Substitutions in a minibinder against a PadR-family protein

The target was a bacterial transcription regulator PadR N-terminal domain-containing protein.

Target sequence: MKSDALRGHLDALLLATLDGGHLHGYAIIEALQLRSGGALTLPTGTVYPALRRLETAGLVAGEWSTVGGRRRRTYRLTKAGQRALAAERTAWREFTTAIEGVLGGGPWPAQA

Starting binder sequence: SSEKQETVREIIELAERLGIPQGREAIRILKEILQILEEGEGILSKDQVKELVDMVIEIAYEFFGDDPEMVKLIEQL

The predicted pose of the binder on its target:
């Protein structure tokens, strides 16, 4: 995925990796790569500043814990983050429906 | 501060010596943070400096936190 298109969706993608759980930063990078079939291979320099931005905005919460025998910062969604993710999913669904309506090649639906 | 900048420099130097393959990209962002701290000396707010230092701490633990010498450096921040 090209970086310009990514900029518009990065926050929603990060929130989605944390849905229902918690992950440290490198695990978030790996989750995006795996879930996208390799299409989203995001650099450390893109993901960590975005996580800090989301934390400052109150959408994720970071906590220190021990993972795999070493100290790491893990992230989870806040309630505001859960609401933001739900809103992003709705907006994405509406956008893709509109795009598919045109790319699907069908005529305009008849008005009753 | 210049004290925090020196510690970040030491963290970067140790990270380079450790040679961890997954740490190469982490070293690049640590260097970018150091450059921002250096260029922003006297300009950055206390909160901006804290945010940058906190990001160094998180990244250094994540990629280099198995090394006891690295942990000692991080704890100086």
């Amino acid at each position: 995925m090209k970086s310009d298109a990514l900029r518009g969706h990065l926050d929603a993608l990060l929130l989605a990796t944390l849905d229902g759980g918690h992950l440290h930063g490198y695990a978030i990078i790996e989750a995006l790569q795996l879930r996208s079939g390799g299409a989203l291979t995001l650099p450390t320099g893109t993901v960590y500043p975005a996580l800090r931005r989301l934390e400052t905005a109150g959408l994720v919460a970071g906590e220190w814990s021990t993972v795999g025998g070493r100290r790491r910062r893990t992230y989870r969604l806040t309630k505001a983050g859960q609401r933001a993710l739900a809103a992003e999913r709705t907006a994405w669904r509406e956008f893709t429906t509109a795009i598919e309506g045109v790319l699907g090649g069908g005529p305009w639906p008849a008005q009753a | 501060s210049s004290e925090k900048q020196e510690t970040v420099r030491e963290i970067i130097e140790l990270a380079e010596r450790l040679g961890i393959p997954q740490g190469r990209e982490a070293i690049r962002i640590l260097k970018e943070i150091l450059q921002i701290l250096e260029e922003g000396e006297g300009i950055l707010s206390k909160d901006q400096v804290k945010e940058l230092v906190d990001m160094v701490i998180e990244i250094a633990y994540e990629f280099f936190g198995d090394d006891p010498e690295m942990v000692k450096l991080i704890e100086q921040l």

All structures here were modelled, and every effect on binding is a prediction from those models, not a measurement.

The first step made I57A+E62D, and computationally this binder bound comparably to the starting design, which remained the incumbent. In the binder's third helix, Ile57 had rested against target Trp64, which alanine hardly reached. Binder Glu62 had hydrogen-bonded to target His24 and the backbone of Tyr26. The shorter aspartate instead hydrogen-bonded to target Tyr48 and formed a salt bridge with Arg72, so the new partners may have offset the losses.

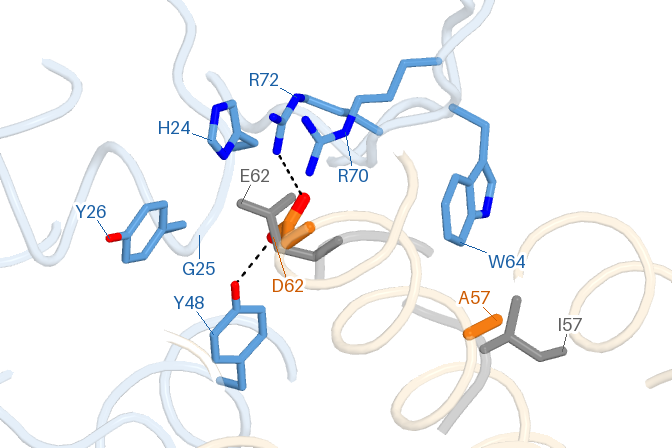
I57A+E62D near target His24, Tyr26, Tyr48, Trp64 and Arg72, with old side chains gray, new ones orange and target residues blue. Each close-up shows one of several predicted models, with close polar atoms joined by dashes; the discussion ignores those that don't recur across predictions.

The I59W variant showed much poorer predicted binding. Binder Ile59, also in the third helix, had packed against target Tyr48, whereas with tryptophan the binder could not be placed reliably on the target. The indole ring was probably too large for the space beside that tyrosine.

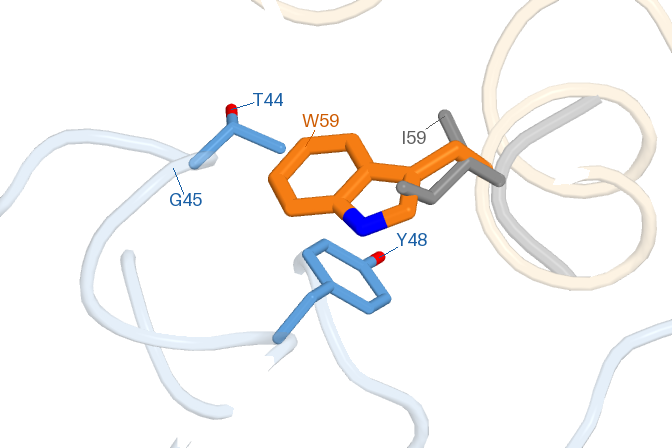
I59W overlaid on the earlier pose, beside target Thr44, Gly45 and Tyr48.

When E25N+E62L was introduced into the incumbent, modelled binding was greatly weakened. Glu25, in the binder's second helix, had lain against target Pro43 and Thr44 and hydrogen-bonded to the Thr44 backbone. Asparagine removed its charge, while a leucine side chain at binder position 62 could not hydrogen-bond to target His24 or Tyr26. No dependable complex emerged, and either loss could have been responsible.

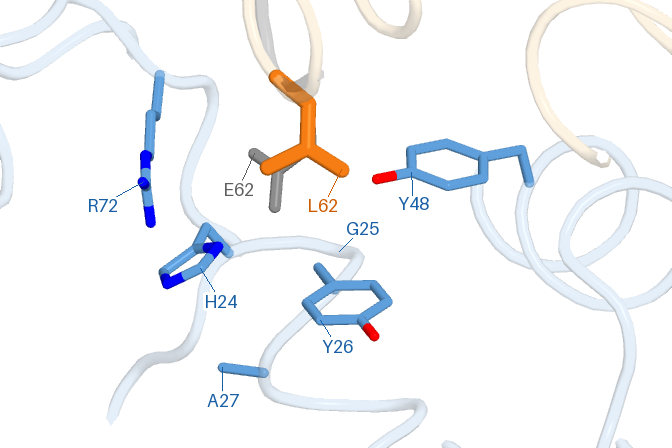
E62L overlaid on the earlier pose, among target His24, Tyr26, Tyr48 and Arg72.

Given I59P, the variant was expected to fall far short of the incumbent in binding the target. The isoleucine that had met target Tyr48 was gone, and the binding mode became uncertain. Proline lacks the backbone amide hydrogen that a helix relies on, so it plausibly distorted the third helix, which carried most of the binder's contacts.

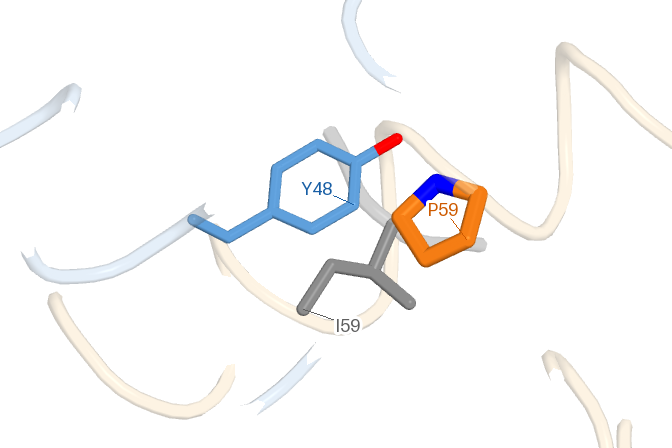
I59P next to target Tyr48.

Where E25D was made, the binder's predicted affinity climbed, and this variant became the incumbent. Binder Asp25 kept the glutamate's packing against target Pro43 and Thr44 and its hydrogen bond to the Thr44 backbone. It added hydrogen bonding to that threonine's side chain and also engaged the residue through its own backbone. Being one methylene shorter, aspartate seems to have fitted more closely against the start of this target helix.

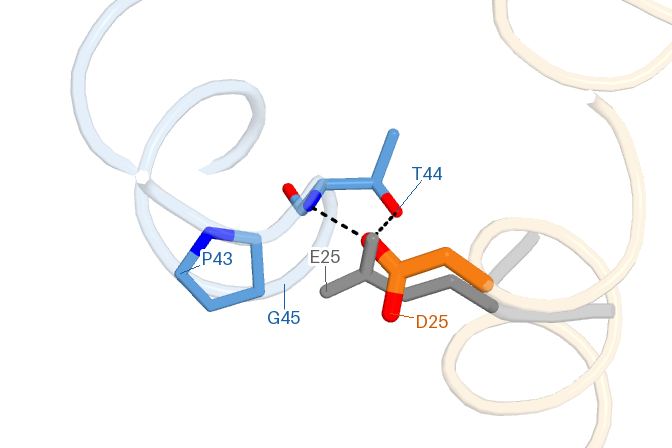
E25D beside target Pro43, Thr44 and Gly45.

Computationally, the binder carrying E58W bound very unfavorably compared with the new incumbent. Binder Glu58 had reached from the third helix to sit among target Tyr48, Arg73 and Tyr75, hydrogen-bonding to Tyr75. The tryptophan variant had no trustworthy bound arrangement. A site lined with tyrosines and arginine suits a carboxylate, and a bulky neutral ring probably both crowded it and forfeited the hydrogen bond.

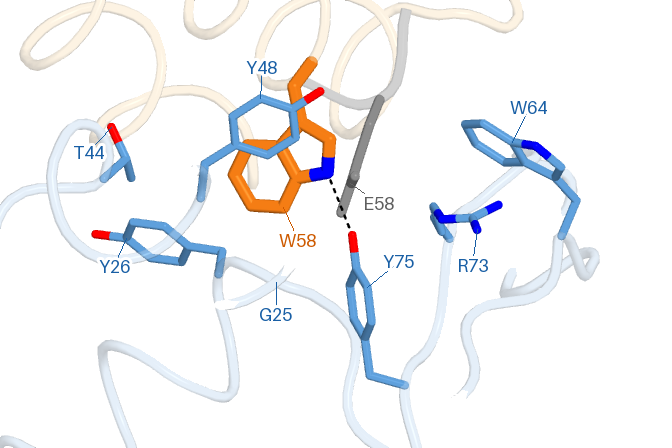
E58W among target Tyr26, Tyr48, Trp64, Arg73 and Tyr75.

The K72E variant showed far poorer computed binding. Lys72, in the binder's fourth helix, had made no lasting contact with the target, yet reversing its charge left the complex ill defined. The contacts did not explain this result. An indirect effect on the fold or charge balance of an already acidic binder is one possibility.

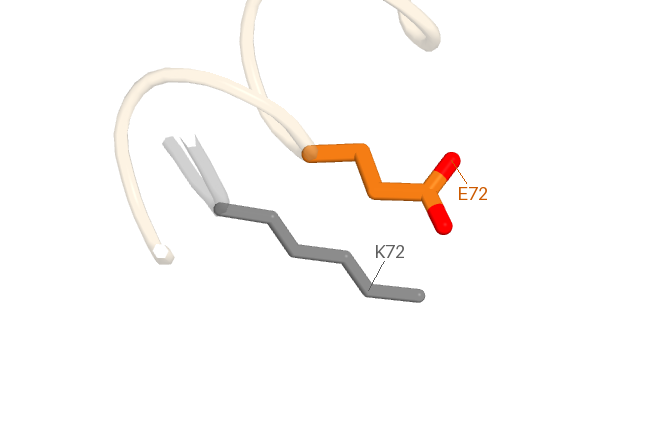
K72E on the binder, with no target residue near enough to draw.

When I57F+E62Y was introduced, predicted binding was sharply weakened. Binder Ile57 had touched target Trp64, and binder Glu62 had made polar contacts with target His24 and Tyr26. With aromatic rings at both positions, no convincing complex was found. Tyrosine may have been too bulky for the glutamate's site, although its effect could not be separated from that of the phenylalanine.

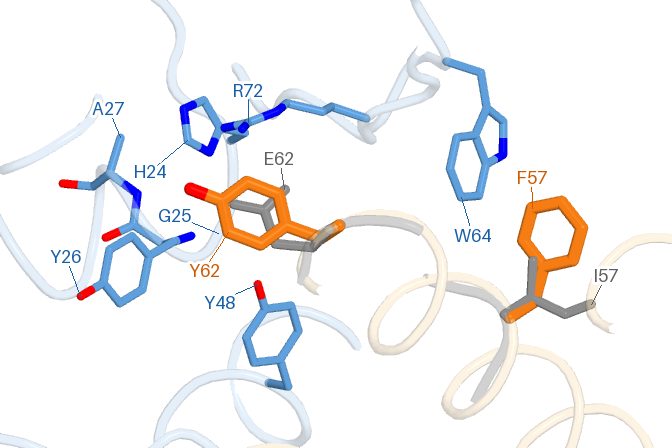
I57F+E62Y overlaid on the earlier pose, with target His24, Tyr26, Tyr48, Trp64 and Arg72.

Given F64S+G65N, the variant was expected to trail the incumbent by a wide margin. Phe64, at the end of the binder's third helix, and Gly65, in the following loop, had only grazed target Arg70, so lost contacts hardly explained why the variant had no settled position on the target. Serine may have removed packing within the binder, or the turn may have needed glycine's flexibility.

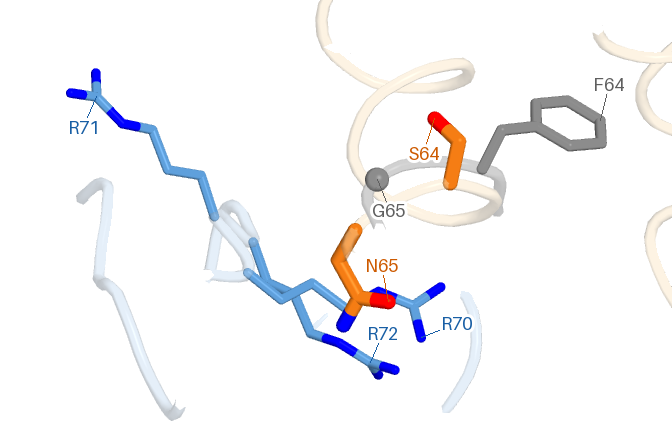
F64S+G65N overlaid on the earlier pose, near target Arg70, Arg71 and Arg72.

Where F63M was made, modelled affinity dropped steeply. Phe63, in the binder's third helix, had nestled against target Tyr26, Thr44 and Tyr48, and the methionine variant could not be docked with confidence. Methionine is also hydrophobic, which suggests that this patch needed the flat, rigid shape of a ring against its tyrosines.

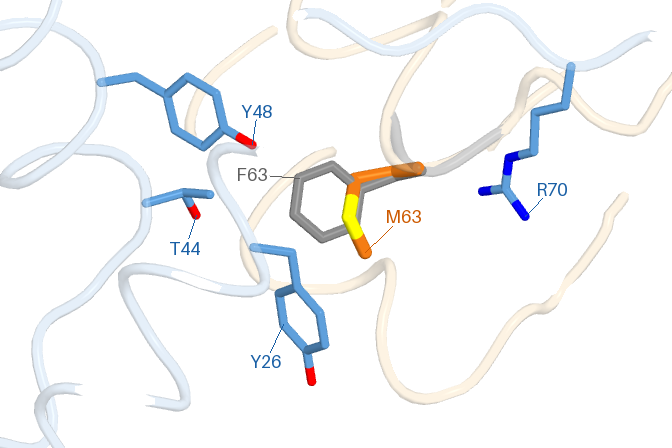
F63M overlaid on the earlier pose, with target Tyr26, Thr44, Tyr48 and Arg70.

Computationally, the binder carrying Q22F+G65S bound far less favorably than the incumbent. Both positions lay in binder loops, where Gln22 had leaned on target Tyr26 and Gly65 had brushed target Arg70. The variant gave no reliable complex, and neither substitution was tested alone. As with F64S+G65N, replacing the glycine may have strained the turn after the third helix.

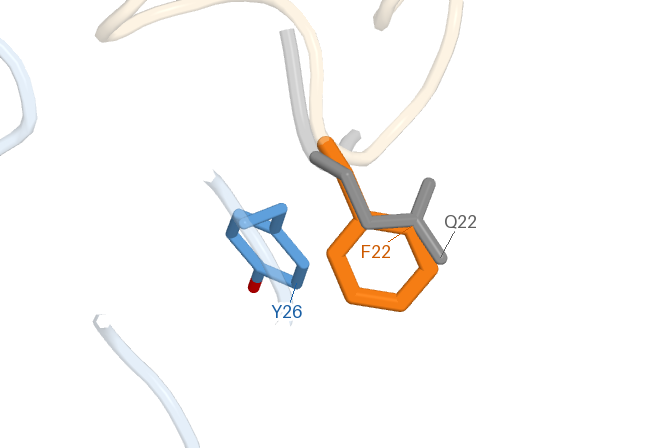
Q22F beside target Tyr26.

The D25A+Y61F variant showed much poorer binding in the models. Alanine removed the carboxylate through which binder Asp25 had hydrogen-bonded to target Thr44. Binder Tyr61, which had packed against target Trp64 and Arg71 from the third helix, lost only its hydroxyl. The bound orientation was left unresolved. Losing the aspartate seems the likelier cause on chemical grounds, but the pair did not establish it.

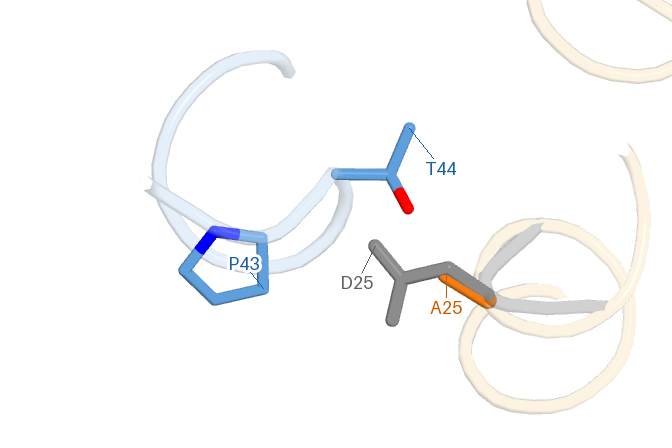
D25A overlaid on the earlier pose, next to target Pro43 and Thr44.

When E58D was introduced into the incumbent, computed binding was severely weakened. Binder Glu58 had contacted target Tyr48, Arg73 and Tyr75, and although aspartate kept the charge, it yielded no credible complex. The shorter side chain probably could not reach the Tyr75 hydroxyl. Together with E58W, this suggested a need for both the length and the chemistry of glutamate, even though the same shortening had helped at binder position 25.

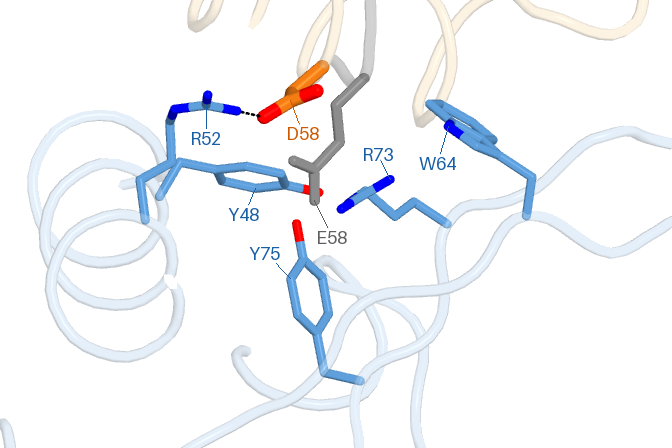
E58D among target Tyr48, Arg52, Trp64, Arg73 and Tyr75.

Given Y61A, the variant was expected to roughly equal the incumbent in binding, and it was not carried forward. Binder Tyr61 had lain against target Trp64 and Arg71, while alanine retained only the Trp64 contact. The ring and its contact with the arginine therefore appeared to add little, which also made Asp25 the stronger suspect in the D25A+Y61F step.

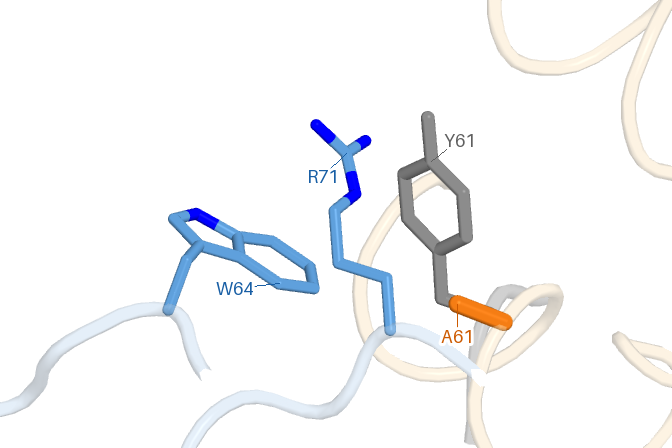
Y61A beside target Trp64 and Arg71.

Where I57K+I59V was made, predicted affinity slipped. Lysine at binder position 57 only skimmed target Trp64, against which isoleucine had packed. Binder Val59 still met target Tyr48, but with one carbon fewer than before. Thinner hydrophobic packing against either aromatic residue could account for the decline.

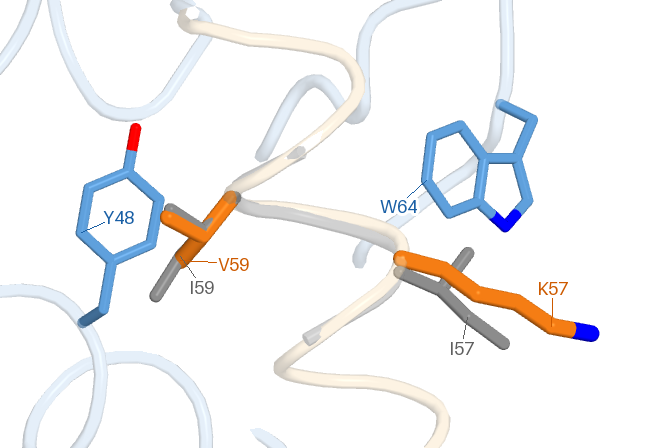
I57K+I59V with target Tyr48 and Trp64.

Computationally, the binder carrying A26Q+Y61I bound much less well than the incumbent. Ala26, in the binder's second helix, had been just within reach of target Thr44, and binder Tyr61 had met target Trp64 and Arg71. The variant had no well-supported placement. Since position 61 had tolerated alanine, glutamine may have crowded the space at position 26, though a poor fit of the branched isoleucine remained possible.

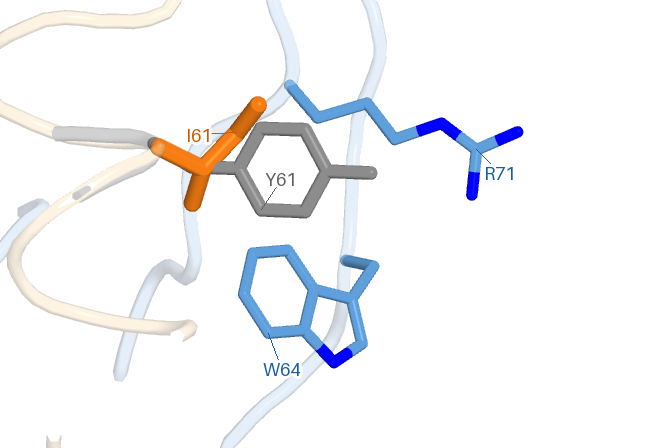
Y61I overlaid on the earlier pose, beside target Trp64 and Arg71.

The Q22F+I29F variant showed far better predicted binding and became the incumbent. In the binder's second helix, Phe29 covered target Thr44, Gly45 and Pro49, as isoleucine had. Binder Phe22 made only glancing contact with target Tyr26, less than glutamine had. Glycine leaves a helix surface exposed, and a broad ring may have lain more fully across it and the nearby proline. That points toward Phe29, but the substitutions were not separated, and neither gained a new partner. The result also showed that Phe22 could be accommodated, casting more suspicion on the serine in Q22F+G65S.

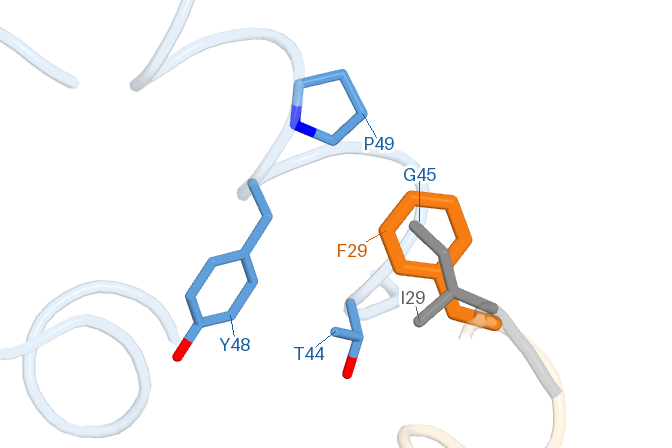
I29F against target Thr44, Gly45, Tyr48 and Pro49.

The best design overall carried Q22F+E25D+I29F. It was predicted to bind far better than the starting design, and its interface was modelled with confidence.

Final binder sequence: SSEKQETVREIIELAERLGIPFGRDAIRFLKEILQILEEGEGILSKDQVKELVDMVIEIAYEFFGDDPEMVKLIEQL

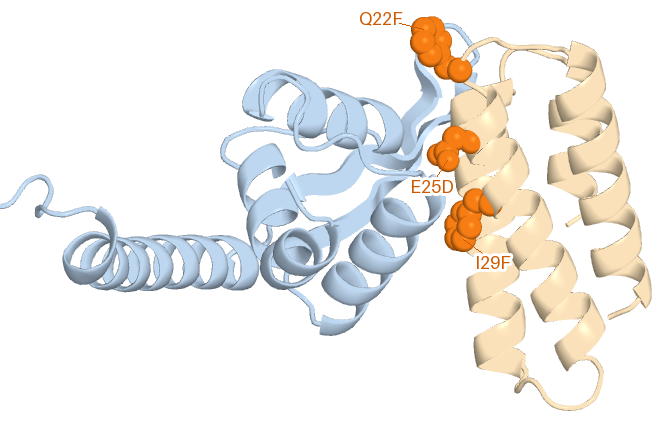
The whole final complex, with the target pale blue, the binder pale orange and the side chains of Q22F+E25D+I29F as orange spheres.

Taken together, the predictions favored a binder whose second helix fitted closely against the target surface around Pro43, Thr44, Gly45 and Pro49. That meant a short, hydrogen-bonding aspartate at binder position 25 and a hydrophobic residue at 29, with the best result coming from phenylalanine at both 29 and 22.

On the binder's third helix, they favored glutamate at 58 to reach target Tyr75, isoleucine at 59 against target Tyr48, and phenylalanine at 63 against target Tyr26 and Tyr48. Paired substitutions suggested keeping an acid at binder position 62 and, less firmly, isoleucine at 57, while the ring at 61 appeared dispensable. In the final model, binder Glu51 and Glu58 formed salt bridges with target Arg52, binder Asp66 paired with target Arg70, and binder Met55 lay against target Pro49 and Arg52, although positions 51, 55 and 66 were never varied.

The predictions argued against shortening or greatly enlarging binder residue 58, placing tryptophan or proline at 59, and trading the ring at 63 for a flexible chain. They also disfavored reversing the charge of binder Lys72 and, on the evidence of paired substitutions only, altering binder Ala26, Phe64 or Gly65, even though these residues made little or no contact with the target.